The target was a response regulator from Alphaproteobacteria, possibly a single domain of it.

Target sequence: MTGPLFQKHILTVEDEPLVAMLLEDMLEQEGAIVVGPSMRLDQAMELAQTRKIDAAILDVNLGGQNSFALAELLKERGVPHLFVTGYGESVRSEAQTDAPILAKPFRVTEVRDVLVRLLSETAGR

Starting nanobody, numbered sequentially along the chain: QVQLQESGGGLVQAGGSLRLSCAVSGITSSTRIDYWYRQAPGKQRELVAIILSSGSIFYADSAKGRFTISRDNTKNTVYLQMDNLKPEDTAVYYCNAFVERRNYWGQGTQVTVSS

This is the structural model for those sequences.
Amino acid sequence: MTGPLFQKHILTVEDEPLVAMLLEDMLEQEGAIVVGPSMRLDQAMELAQTRKIDAAILDVNLGGQNSFALAELLKERGVPHLFVTGYGESVRSEAQTDAPILAKPFRVTEVRDVLVRLLSETAGR
Amino acid sequence: QVQLQESGGGLVQAGGSLRLSCAVSGITSSTRIDYWYRQAPGKQRELVAIILSSGSIFYADSAKGRFTISRDNTKNTVYLQMDNLKPEDTAVYYCNAFVERRNYWGQGTQVTVSS
Repeated sequence: MTGPLFQKHILTVEDEPLVAMLLEDMLEQEGAIVVGPSMRLDQAMELAQTRKIDAAILDVNLGGQNSFALAELLKERGVPHLFVTGYGESVRSEAQTDAPILAKPFRVTEVRDVLVRLLSETAGR
Repeated sequence: QVQLQESGGGLVQAGGSLRLSCAVSGITSSTRIDYWYRQAPGKQRELVAIILSSGSIFYADSAKGRFTISRDNTKNTVYLQMDNLKPEDTAVYYCNAFVERRNYWGQGTQVTVSS
């Protein structure tokens, strides 16, 4: 029996290599197809436009830039997403999003569970 | 059918300016995302700028501070104002629109910046 992420295309945008590796490993174990991982906002914007993406995991900070423009692009393309934040960071209301937020340190199973919920909610739309 | 037509390319000396236009026809949707890309000889196509249906704008690092994307919804036309042009801006420039869950591309317009 295949899980809910099987063959889902998941964009991962994360500039910390160890975190990106952990997320990629979890997604591959779930049978998902990893798009990226991308460490740069402009690369992530191109992937969001050109590739099939079912959901996305977005680090709030990408080398001194926030990922809110990417989140808005994904929203306009109908792609659900979640944010991950660094230690002590918070996502302010200026992001103007209902997207889930997970603070580091997180467990990869928390990310998996949020992705499953997002995909369930988008399928009902 | 949605169609895109670029214009405004040409030859310009370094330090000069050009304004590219992308006329978009065949649209009946209320939402779209517009993009400018460029491709220099021997290089991969790269993103230059995006304008979202909301009006939010993103620029690639190579374009920040020198290029301005805008859209005139009454004319269904997207613009790229390019100032302080440099020889490395030489490329074919393409517009792209995401409309009704599909991407549409223009044919491209050549921009050549001489030193």

All structures and binding changes here were computed predictions rather than measurements.

For Y35F, the predicted binding outlook was negative relative to the starting nanobody, which served as the baseline. The substitution removed a hydroxyl from CDR1 and kept the aromatic ring. Neither design could be placed reliably on the target, so no contact explained the drop.

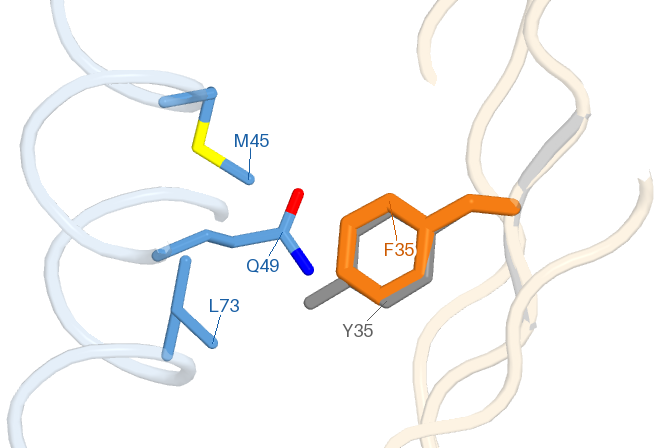
Y35F near target M45, Q49 and L73, with the old binder laid onto the new pose, the old side chain gray, the new one orange and target residues blue. Only one of the repeated predictions is pictured each time, with dashes for its possible hydrogen bonds; some don't hold up in repeat predictions, and the text doesn't count them.

With I33L+F98Y installed, the nanobody was predicted to be an inferior binder. This mutant moved a hydrophobic branch in CDR1 and added a hydroxyl to a CDR3 ring. Its pose remained uncertain, and the two effects could not be separated.

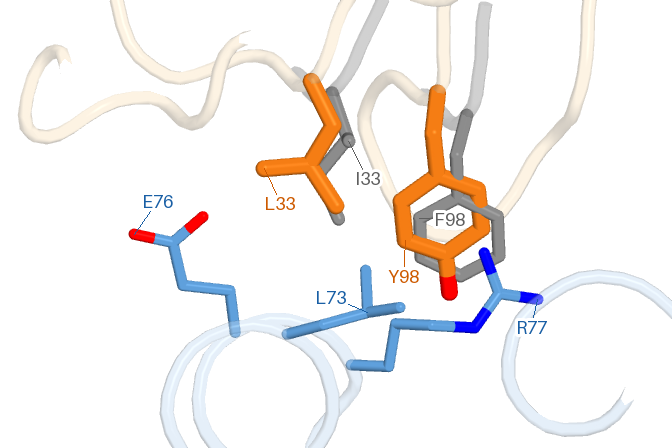
I33L+F98Y with target L73, E76 and R77.

The model indicated that F58V+N103A weakened the interface. Both side chains became smaller, with CDR2 losing a ring and CDR3 an amide. No dependable binding mode emerged to show which loss mattered.

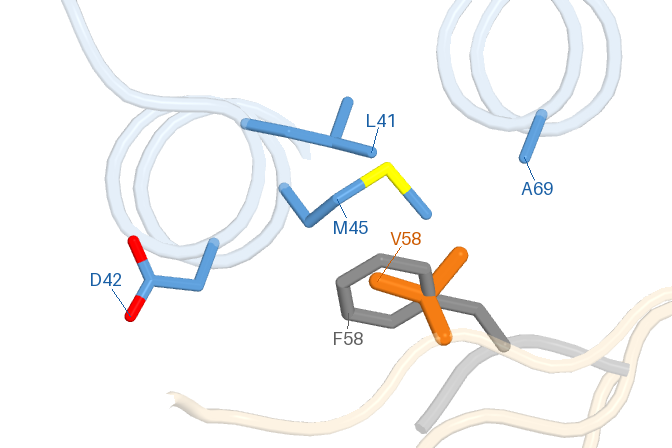
F58V with target L41, D42, M45 and A69.

When F58Y was introduced into the baseline, predicted binding declined. Here the CDR2 ring was kept and given a polar tip, but the nanobody still had no settled position on the target.

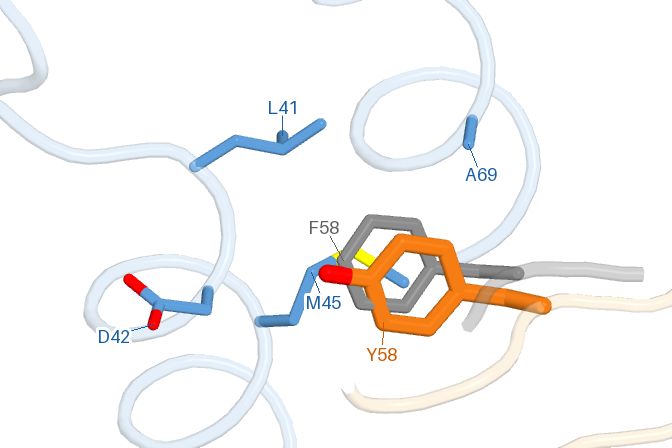
F58Y beside target L41, D42, M45 and A69.

I57T+F58W was assessed as probably a worse binder in the predictions. It put a small polar residue next to a larger aromatic one in CDR2. The modelled complex was too uncertain to supply a reason.

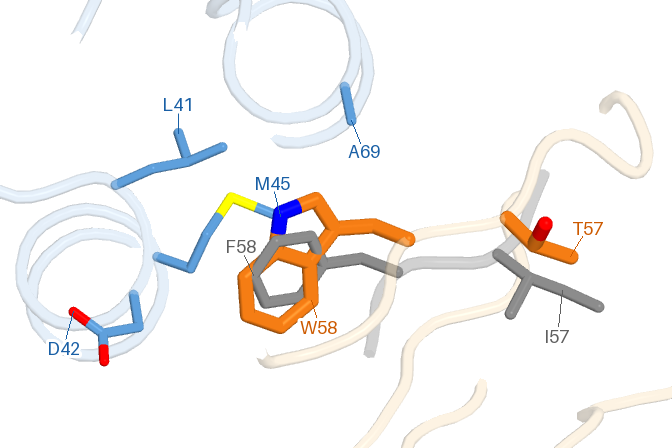
I57T+F58W with target L41, D42, M45 and A69.

Against the target, the F98Y+N103G form was predicted to perform worse than the baseline. CDR3 gained a hydroxyl and a flexible glycine, with no trustworthy contacts to interpret. Both mutants containing F98Y had fallen short, though neither tested it alone.

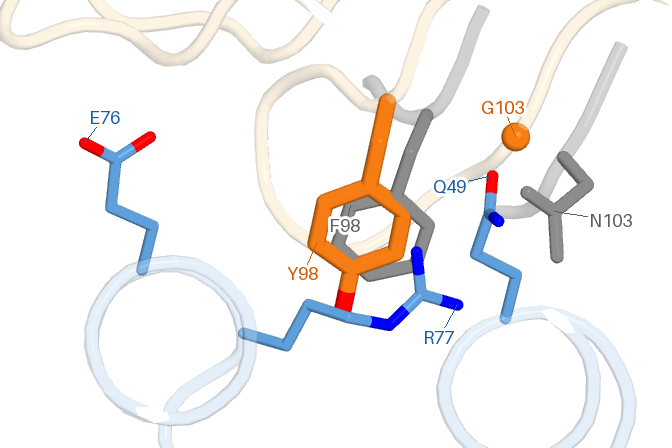
F98Y+N103G with target Q49, E76 and R77.

For N103H, the computed outlook was negative. An imidazole replaced the CDR3 amide, and the pose stayed unresolved. This single substitution suggested that asparagine suited the position better than histidine, without revealing why.

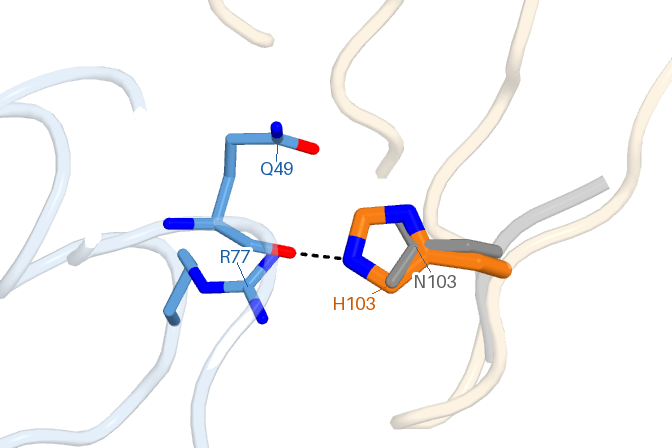
N103H near target Q49 and R77.

With S54N installed, the binder was expected to be inferior. Exchanging a small CDR2 hydroxyl for a longer amide produced no credible pose either. The starting nanobody remained the baseline, with none of these substitutions retained.

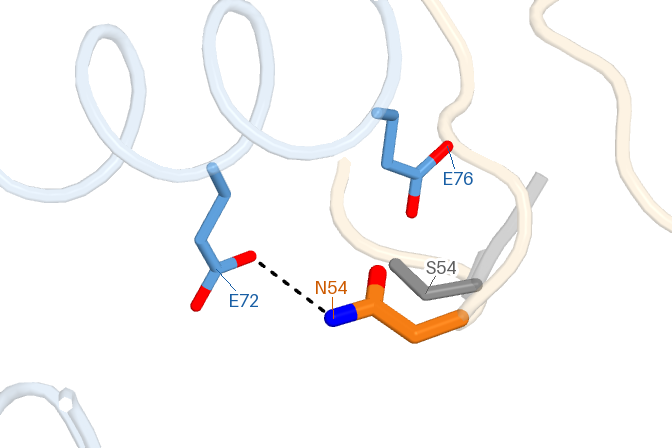
S54N near target E72 and E76.

According to the model, I33Q+F58W greatly strengthened the interface, and this mutant became the baseline. A well-defined pose appeared. In CDR1, Q33 hydrogen-bonded to the backbone of target L73 and to target E76 and R77, which an isoleucine side chain could not do. In CDR2, W58 rested against target D42, M45 and A69.

The pair plausibly anchored the nanobody at two places on the target's helices, with an amide among polar groups and a broad ring against a partly hydrophobic patch. F58W had not rescued the design when paired with I57T, hinting that Q33 mattered, but neither substitution was tested alone.

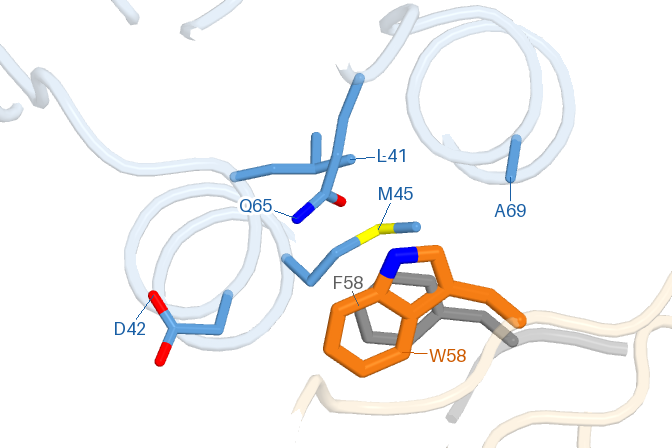
F58W with target L41, D42, M45, Q65 and A69.

When Q33I+L52Y was introduced, predicted binding fell sharply, and the mutant was dropped. The defined pose disappeared. Restoring isoleucine removed the amide that had bonded to target L73, E76 and R77. In CDR2, L52 had fitted against target E72 and L73, where a tyrosine may have been too bulky. Either change could have caused the loss.

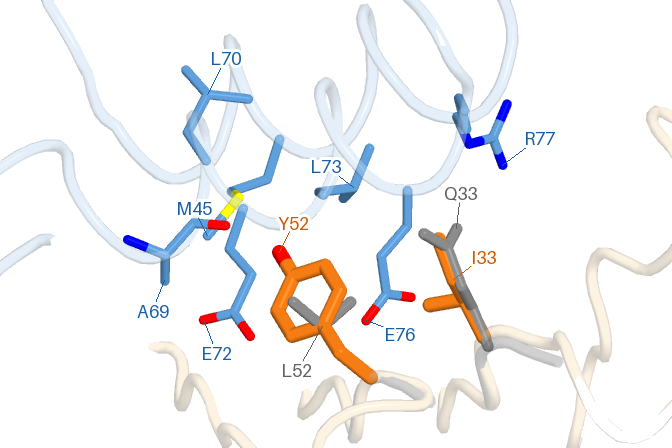
Q33I+L52Y laid onto the earlier design's pose, with target M45, A69, L70, E72, L73, E76 and R77.

Y35Q came out of the modelling as probably a worse binder and was not kept. The CDR1 tyrosine had lain against target Q49 and L73 and hydrogen-bonded to target R77, whereas glutamine retained only the Q49 contact. Elsewhere, binder Y37 lost its packing with target Q49, binder N96 its hydrogen bond to that residue, and binder I50 its contact with target M45. A new bond from binder R101 to the backbone of target R77 apparently did not compensate. The ring seemed to help seat the surrounding interface.

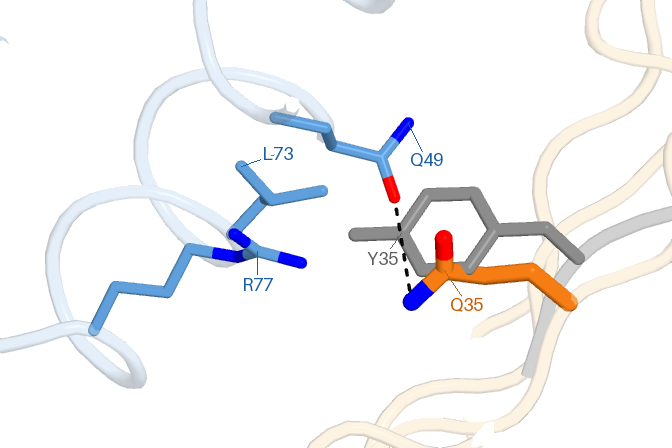
Y35Q with target Q49, L73 and R77.

Against the target, the S53G form was predicted to outperform the baseline and was carried forward. This CDR2 serine had bonded to target E76 through both backbone and side chain, and glycine kept the backbone bond. Meanwhile, binder S54 gained a hydrogen bond to target E76, and binder N103 gained one to the backbone of target Q49. Glycine's flexibility may have let the loop settle so that the neighbouring serine took over from the missing hydroxyl.

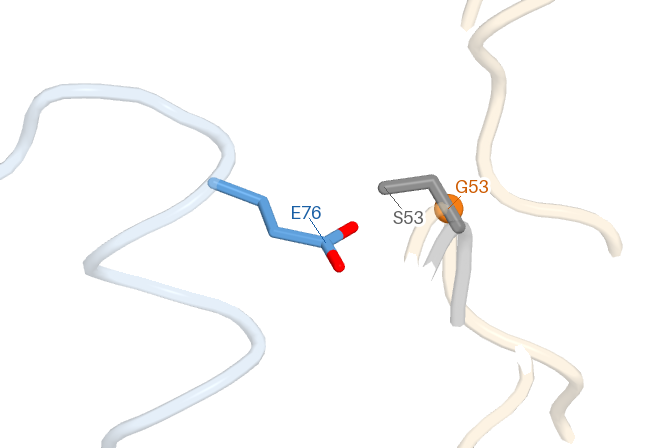
S53G beside target E76.

For Q33K+S56R, the predicted outlook was strongly negative, and the baseline stood. Q33 had bonded to target L73, E76 and R77, and S56 in CDR2 to target E72, but the mutant could no longer be placed with confidence. Positive charges might have seemed a good match for those glutamates. However, lysine cannot accept hydrogen bonds and may have been repelled by target R77, while arginine may have been too long for the serine's site.

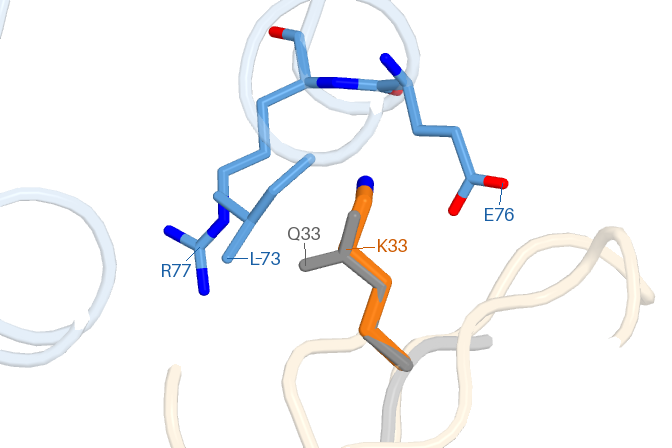
Q33K laid onto the earlier design's pose, with target L73, E76 and R77.

With S56T+F98W installed, the nanobody was predicted to be a superior binder and became the baseline. T56 preserved the hydrogen bond to target E72 and also packed against that residue, consistent with its extra methyl group. In CDR3, W98 lay against target R77 as phenylalanine had, offering a larger ring of a kind that pairs well with arginine. Both kept an existing contact while adding surface, and either could have supplied the gain.

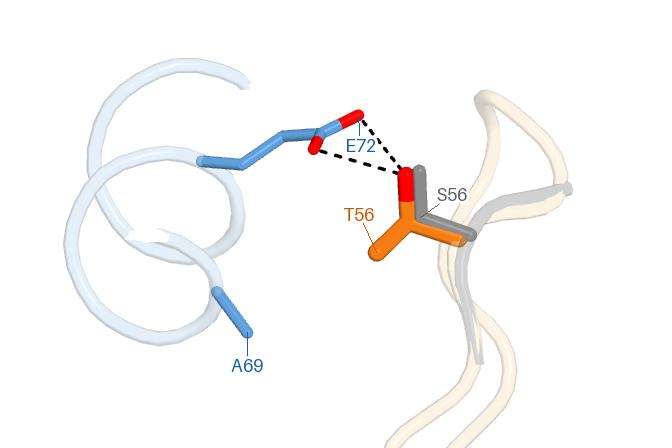
S56T with target A69 and E72.

The model indicated that R32S left the interface about as strong as before, so the baseline kept R32. This CDR1 arginine had only grazed target E76, and serine made no consistent contact with the target. The charge apparently contributed little from the edge of the site.

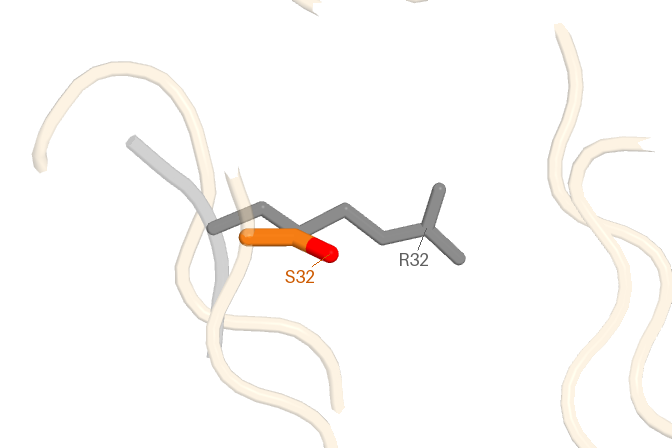
R32S, with no target residue close enough to be drawn.

When I50T+L52V was introduced, predicted binding declined steeply, and the pair was discarded. In CDR2, I50 had contacted target M45, and L52 had contacted target E72 and L73. The mutant had no reliable pose. Both replacements were smaller and threonine was also more polar, so a loss of close hydrophobic packing was a plausible cause.

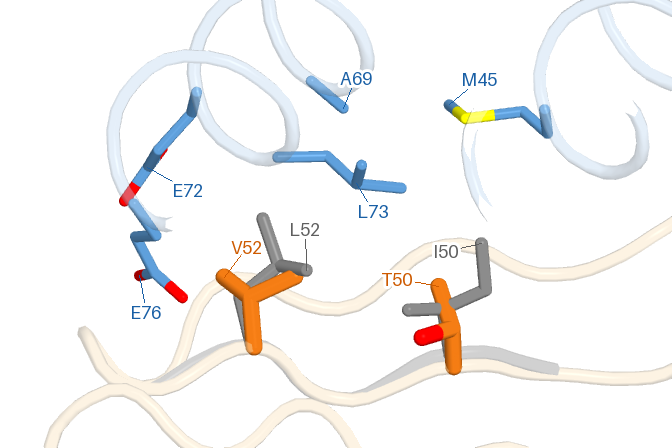
I50T+L52V laid onto the earlier design's pose, with target M45, A69, E72, L73 and E76.

Q33F+T56S was rated by the predictions as probably a much worse binder and was not retained. The pose again became uncertain. Phenylalanine could not reproduce the bonds from Q33 to target L73, E76 and R77, and serine lacked the methyl of T56, which had packed against target E72. Because earlier baselines had held a clear pose with S56, Q33F was the likelier cause, though it was not isolated.

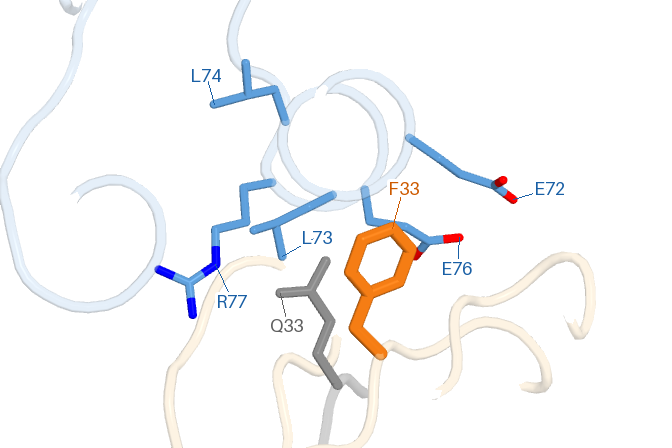
Q33F with target E72, L73, L74, E76 and R77.

The best design overall carried I33Q+S53G+S56T+F58W+F98W. It had a confidently modelled interface and was predicted to bind far better than the starting nanobody.

Final sequence: QVQLQESGGGLVQAGGSLRLSCAVSGITSSTRQDYWYRQAPGKQRELVAIILGSGTIWYADSAKGRFTISRDNTKNTVYLQMDNLKPEDTAVYYCNAWVERRNYWGQGTQVTVSS

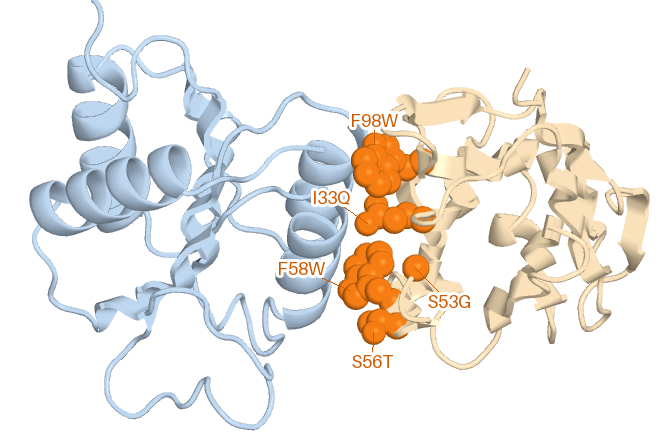
The whole final complex, with the target pale blue, the binder pale orange and the side chains that differ from the start as orange spheres.

The predictions favored a binder that met target E72, E76 and R77 with neutral hydrogen-bonding groups. These came from glutamine at binder position 33, tyrosine at 35 and a compact CDR2 stretch containing G53, S54 and T56. They also favored broad aromatic rings, with binder W58 against target D42, M45 and A69 and binder W98 against target R77, although each tryptophan arrived as half of a pair.

Aliphatic side chains supplied further packing, with binder L47 and I50 on target M45 and binder L52 on target E72 and L73. Binder Y37, N96 and N103 hydrogen-bonded to target Q49, and binder R45 formed a salt bridge with target E46. The framework positions 37, 45 and 47 were never varied, so their preferences remained untested.

The predictions argued against replacing binder Y35 with phenylalanine or glutamine. On the evidence of paired substitutions, they also disfavored hydrophobic residues at 33, long positive side chains at 33 and 56, smaller residues at 50 and 52, and a bulky ring at 52. Despite the glutamates on this face of the target, close fit and well-placed hydrogen bonds appeared to count for more than added positive charge.